Fitting a nanobody to an ArnR1-like winged helix domain

Burying a charged group costs it its water, so a site that mixes charges with hydrophobic patches needs both polar partners and well-fitted nonpolar ones. The largely helical site here, on an ArnR1-like winged helix-turn-helix domain-containing protein from unclassified Candidatus Bathyarchaeota, poses that problem.

Target sequence: MPSMIRRDRHDIIIDILRKAASGTRKTRMMSDVGLSYTQAKQYLDVLLNNGLLETIEKRRLRTTKKGLEFLEKCSECFLFSWEKQRRKAASK

Starting nanobody: QVQLQESGGGSVQAGGSLKLSCAASGRTISTRTIGWFRQAPGQDREFVATISWSGTTKYADSVKGRFTISRDNAKNTGYLQMNSLKPEDTAVYYCAAAGLFVPGNEEFYDYWGQGTQVTVSS

The predicted pose of the binder on its target:
Amino acid sequence: MPSMIRRDRHDIIIDILRKAASGTRKTRMMSDVGLSYTQAKQYLDVLLNNGLLETIEKRRLRTTKKGLEFLEKCSECFLFSWEKQRRKAASK
Amino acid sequence: QVQLQESGGGSVQAGGSLKLSCAASGRTISTRTIGWFRQAPGQDREFVATISWSGTTKYADSVKGRFTISRDNAKNTGYLQMNSLKPEDTAVYYCAAAGLFVPGNEEFYDYWGQGTQVTVSS
């Protein structure tokens, strides 16, 4: 059985903010993070309401300055990034 | 993950004060939201207070002005200072941690403590 690294909601939020750092389309972010439409709506609503994410032209999502500060403060983010672990395993 | 342990509960007379602590271990909670909920016998669990990673707070109307939530990220610990306690505050108090600031939405709190009893006698 594959190793089970369960993402909590904090891990998913970190992954979204990293992938939107330079701007991304919503559908690209959903695919890259591995979110259903329903999950994406829930997370985006929370992130927008918290001011960590913003919508910009052409339905793109971008991490705000506050969102980048959030990422910088998270000391765990480099050890438990779902995307980094998934990419590292895949590229091997 | 994250293990949460409440402490500081006990019995106090009405008008008194208690300070609850929520010690986290396993992972840092520095960018997580800390929440306090409570449940009286025969009642649904209710939101008490929450504090975001940046220090933004929200309180239930029933505790505003009497309770103060705080956090010490260096100690990986949250706190609930409870002043002017009333018999109606009698409940089991639960500490919880969420990924982001979601004051009353329990489903976003991934981790919960075991609870600590607070009893306020008249």

All structures, and all judgments of whether binding rises, falls or holds, are computed rather than measured. Residues are numbered sequentially along each chain, without an antibody numbering scheme.

The first variant puts alanine in place of Gly99 in the binder's CDR3. Our model suggests that this enhances recognition of the target. Glycine only grazes the target, whereas alanine rests against its Arg9 and His10, so the added methyl probably fills a small gap. Ala99 is carried forward.

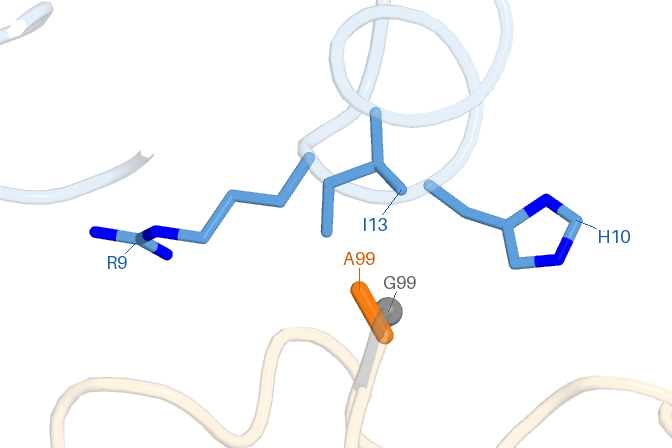
Alanine (new, orange) in place of Gly99 (old, gray), with target Arg9, His10 and Ile13 in blue. Throughout, dashed lines are the polar contacts of just the one model drawn; the text follows the consensus of the predictions, so the two can differ.

Glutamine in place of Asp110, also in CDR3, renders the binder neither more nor less potent in the prediction. Aspartate pairs with target Arg9 but lies near the like-charged Asp8. Glutamine gives up both attraction and repulsion, and hydrogen-bonds to the backbone of target Arg7 and Arg9. Binder Arg27 and Arg32 lose their salt bridges to target Glu76, perhaps cancelling any benefit. Asp110 stays.

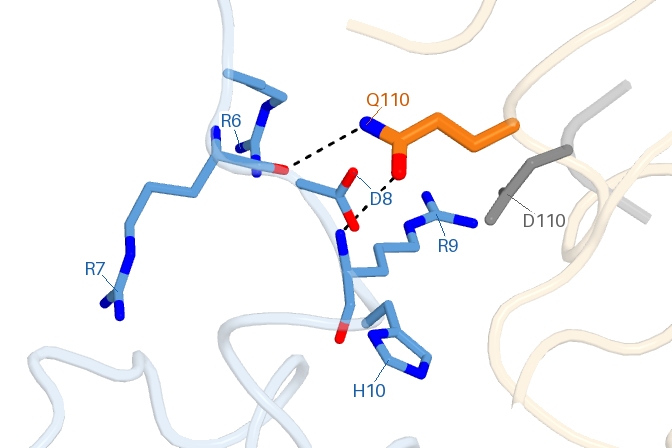
Glutamine in place of Asp110, with target Arg7, Asp8 and Arg9.

If histidine in place of CDR1's Thr31 joins glutamine in place of Asp110, the running best is expected to remain the better binder. Histidine extends threonine's packing to target His10 and Cys77 but lacks its hydrogen bond to His10, and the Glu76 bridges disappear again. Since glutamine alone makes little difference, histidine seems unhelpful in this setting. Neither is kept.

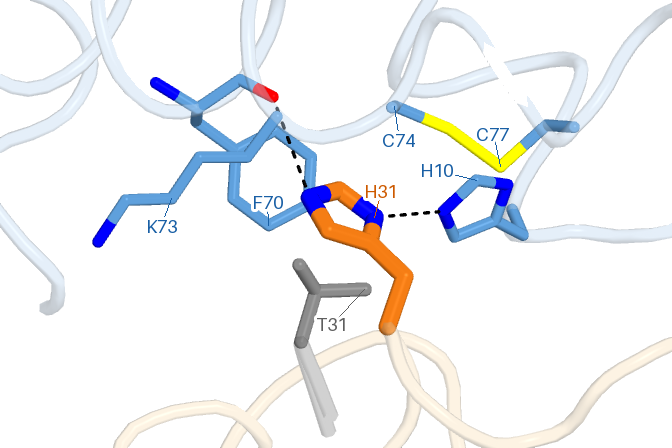
Histidine in place of Thr31, with target His10, Phe70, Lys73, Cys74 and Cys77.

Histidine in place of Thr31, now with aspartate in place of CDR2's Ser54, brings a predicted gain in complex formation. This time histidine preserves the hydrogen bond to target His10, packs against it and bonds to the backbone of Phe70. Where serine had no lasting contact, aspartate pairs with target Lys66. Binder Arg27 lets go of Glu76, while Phe108 gains target Ile13 and Tyr43. The credit cannot be divided, and both mutations enter the running best.

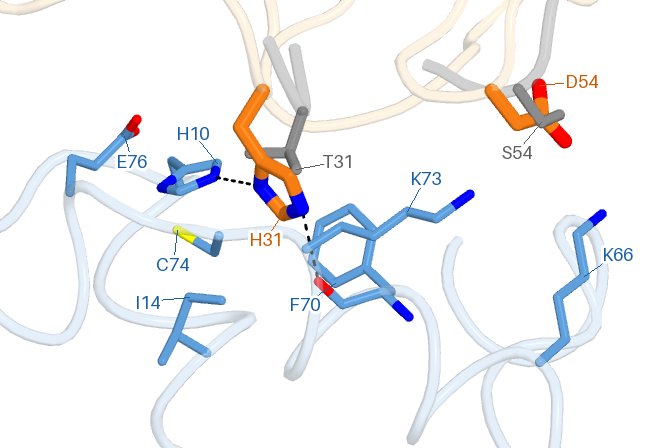
Histidine in place of Thr31 and aspartate in place of Ser54, with target His10, Lys66 and Phe70.

With glutamine in place of Glu107 in CDR3, our model suggests that recognition hardly changes. Either residue hydrogen-bonds to target Arg9 through its own backbone, which may be why the charge matters little. Glu107 remains.

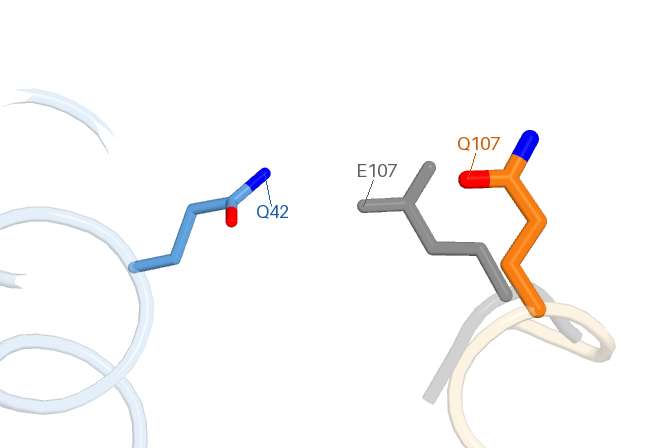
Glutamine in place of Glu107, with target Gln42.

Serine in place of CDR1's Arg32, with asparagine in place of CDR3's Phe101, renders the binder far less potent by prediction. Arginine had paired with target Asp8 and leaned on His10, while Phe101's backbone bonded to target Asn50. Serine has neither arginine's reach nor its charge, but the variant yields no reliable complex to show which mutation is responsible. Both are dropped.

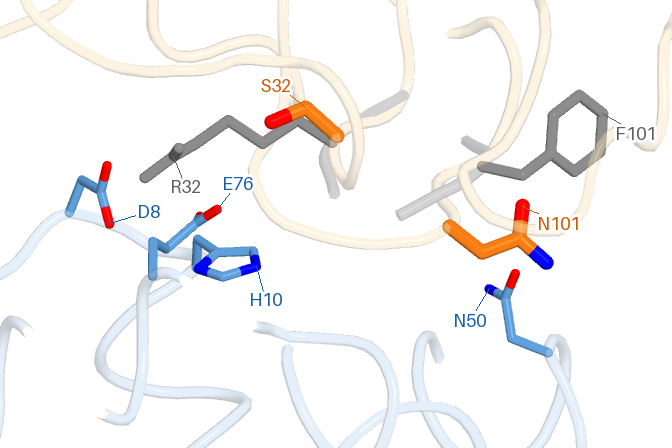
Serine in place of Arg32 and asparagine in place of Phe101, overlaid on the earlier pose with target Asp8, His10 and Asn50.

If serine goes in place of Arg27 in CDR1, the running best is predicted to bind far better than the variant. Arginine bridges to target Asp8 and Asp11, whereas serine holds on to nothing, and binder His31 also slips off target Phe70. This acidic patch appears to need a long, positive side chain, so Arg27 stays.

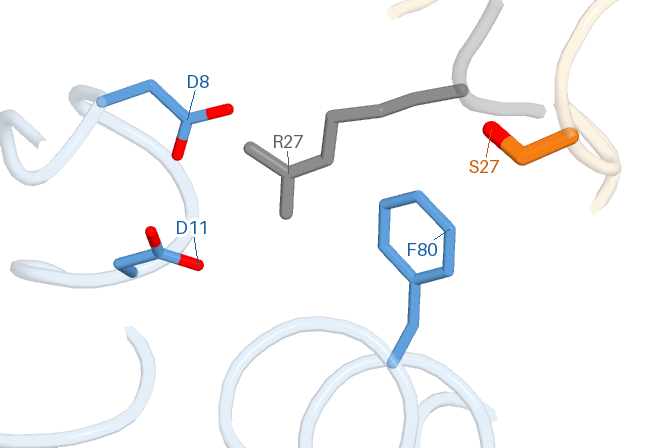
Serine in place of Arg27, with target Asp8, Asp11 and Phe80.

For valine in place of CDR3's Phe108, the computed consequence is a large loss of binding. The ring lies against target Arg9, Ile13, Gln42, Tyr43 and Val46; valine offers only a backbone hydrogen bond to Arg9. Binder Phe101 also loses its bond to Asn50. Valine is hydrophobic but probably too small to span this surface, and is rejected.

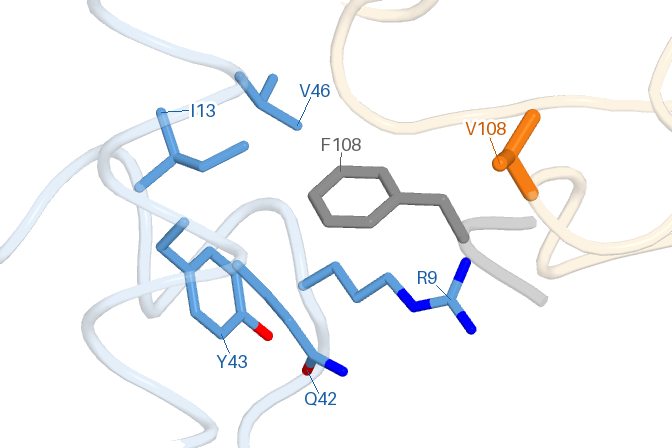
Valine in place of Phe108, with target Arg9, Ile13, Gln42, Tyr43 and Val46.

Our model suggests that histidine in place of CDR3's Tyr111 hinders recognition. Both residues hydrogen-bond to target Asp8. Elsewhere, binder Phe108 loses target Ile13 and Arg27 regains Glu76, so the contacts give no clear explanation. Tyrosine is retained.

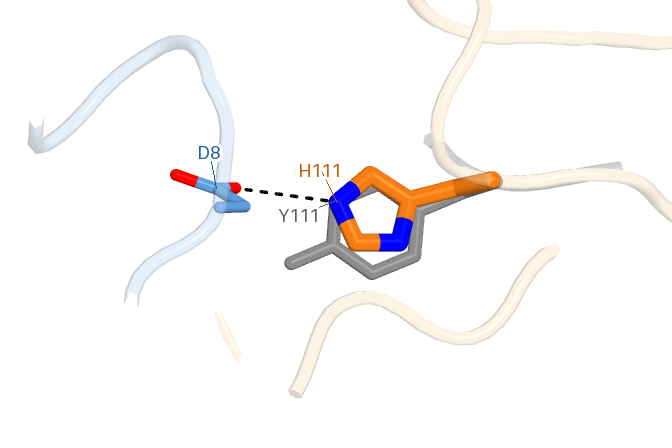
Histidine in place of Tyr111, with target Asp8.

Tyrosine in place of Arg32, with phenylalanine in place of Ala99, renders the binder much less potent in the model. No dependable pose emerges. Tyrosine cannot reproduce the salt bridge to target Asp8, and a ring may crowd the space by Arg9 and His10 where a methyl fitted. Either could be responsible, and neither is kept.

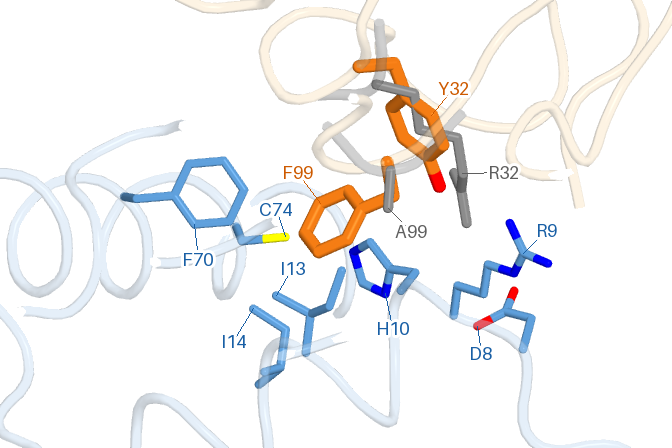
Tyrosine in place of Arg32 and phenylalanine in place of Ala99, with target Asp8, Arg9 and His10.

If glutamine goes in place of Asp110 now, with His31 and Asp54 present, the running best is predicted to be outperformed. Glutamine again trades the Arg9 salt bridge and the repulsion from Asp8 for bonds to the target backbone at Arg7 and Arg9. Binder Trp53 loses target Lys73, but this time no Glu76 bridges are sacrificed, which may explain the difference. A mutation's worth can depend on its background. Gln110 is carried forward.

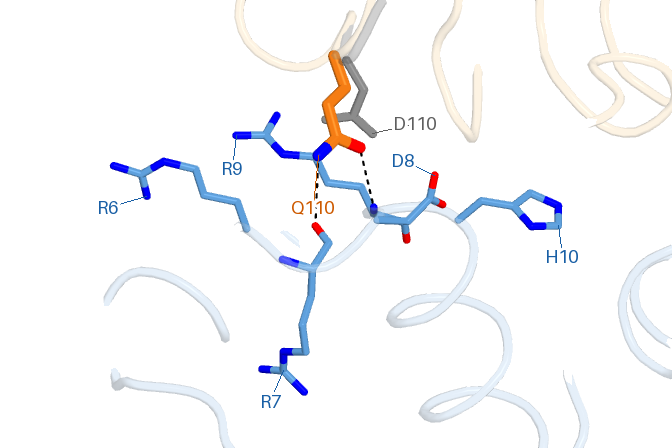
Glutamine in place of Asp110, with target Arg7, Asp8, Arg9 and His10.

Aspartate in place of CDR1's Thr28, with valine in place of Ala99, brings a large predicted loss, leaving no trustworthy pose. Threonine had rested on target Glu76, which could repel aspartate, and branched valine may not fit where alanine meets target His10. The effects cannot be separated, and both mutations are discarded.

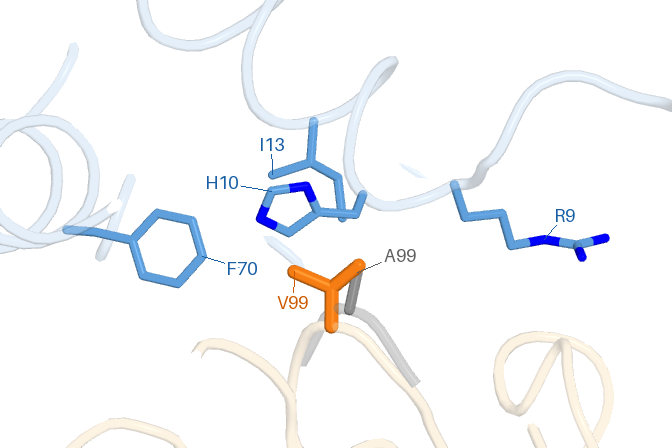
Valine in place of Ala99, with target Arg9, His10, Ile13 and Phe70.

Our model suggests that threonine in place of Arg32, with arginine in place of Phe108, severely hinders recognition. The complex cannot be placed with confidence. Threonine cannot supply Arg32's bridges to target Asp8 and Glu76, and the new arginine would bring positive charge to a partly hydrophobic patch beside target Arg9. The running best stands.

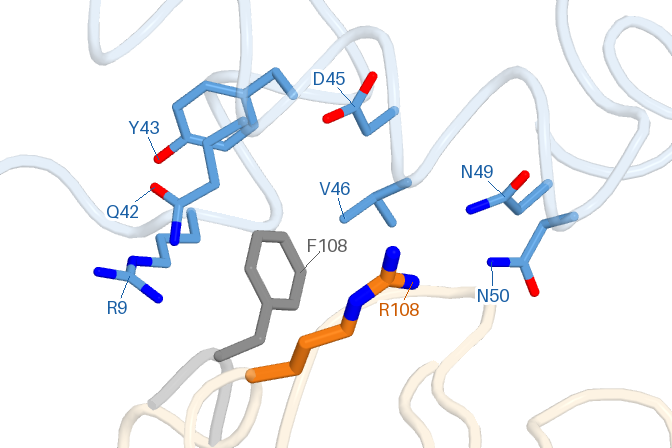
Arginine in place of Phe108, overlaid on the earlier pose with target Arg9, Gln42, Tyr43 and Val46.

Tyrosine in place of Phe101, with proline in place of Phe108, is predicted to render the binder far less potent, with no credible pose. Tyrosine could in principle keep the backbone bond to target Asn50, but proline removes the broad ring contact and may distort CDR3. The valine variant makes position 108 a likely cause without clearing tyrosine. Both are dropped.

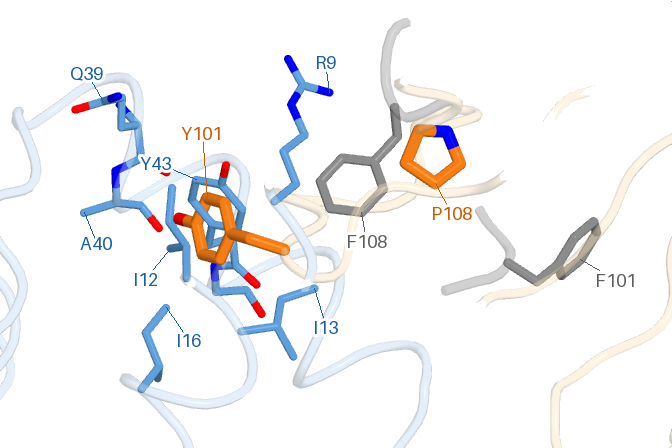
Tyrosine in place of Phe101 and proline in place of Phe108, overlaid on the earlier pose with target Arg9, Ile13 and Tyr43.

If glycine returns in place of Ala99, with tyrosine in place of Phe101, the running best is expected to be much the better binder. The variant has no reliable pose. Glycine gives up the methyl against target His10, yet the starting design had a pose with glycine, so tyrosine may contribute, although Phe101's backbone contact does not explain how. Neither is adopted.

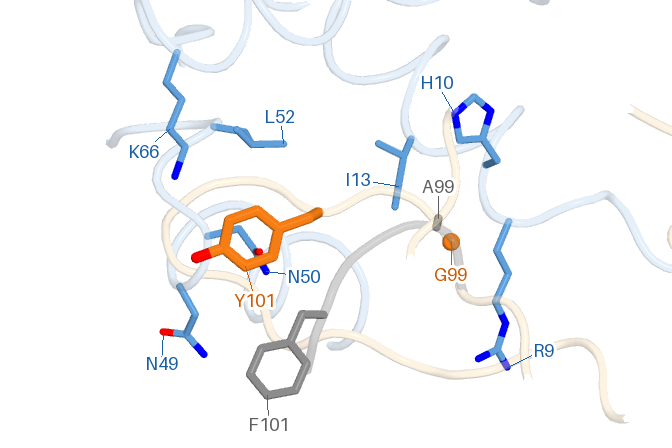
Glycine in place of Ala99 and tyrosine in place of Phe101, overlaid on the earlier pose with target His10 and Asn50.

For tyrosine in place of CDR3's Leu100, the computed consequence is a large loss, with no convincing complex. Leucine nestles among target Ile13, Val46, Asn50, Leu52 and Phe70. This mostly nonpolar pocket probably cannot accommodate a longer, rigid ring with a hydroxyl. Leu100 stays.

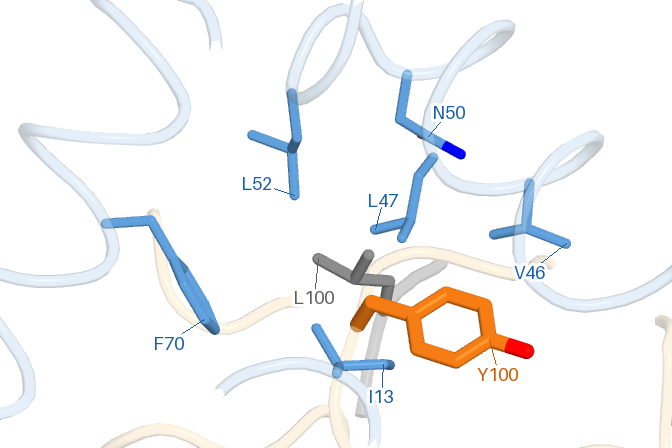
Tyrosine in place of Leu100, with target Ile13, Val46, Asn50, Leu52 and Phe70.

The best design overall carries His31, Asp54, Ala99 and Gln110. It is predicted to bind far better than the start, with moderate confidence in its modelled interface.

Final nanobody: QVQLQESGGGSVQAGGSLKLSCAASGRTISHRTIGWFRQAPGQDREFVATISWDGTTKYADSVKGRFTISRDNAKNTGYLQMNSLKPEDTAVYYCAAAALFVPGNEEFYQYWGQGTQVTVSS

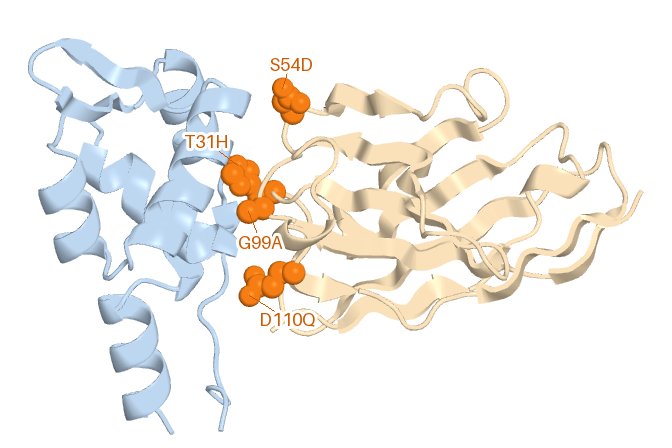
The final complex, with the target pale blue, the binder pale orange and the changed side chains as orange spheres.

For this target, the predictions favor a long positive side chain at binder position 27 facing Asp8 and Asp11, leucine at 100 in the nonpolar pocket, and a broad aromatic ring at 108. They prefer alanine to glycine at 99 and tyrosine to histidine at 111. Arg32 and Phe101 seem worth keeping, though neither is tested alone. Neutral glutamine at 110 is favored once His31 and Asp54 are present; that pair helps jointly, although Asp54's salt bridge is absent from the final model. Position 107 tolerates losing its charge. The predictions argue against shortening 27 or 108, against a bulky polar ring at 100 and, more tentatively, against anything larger than alanine at 99 or an acid at 28 beside the target's Glu76.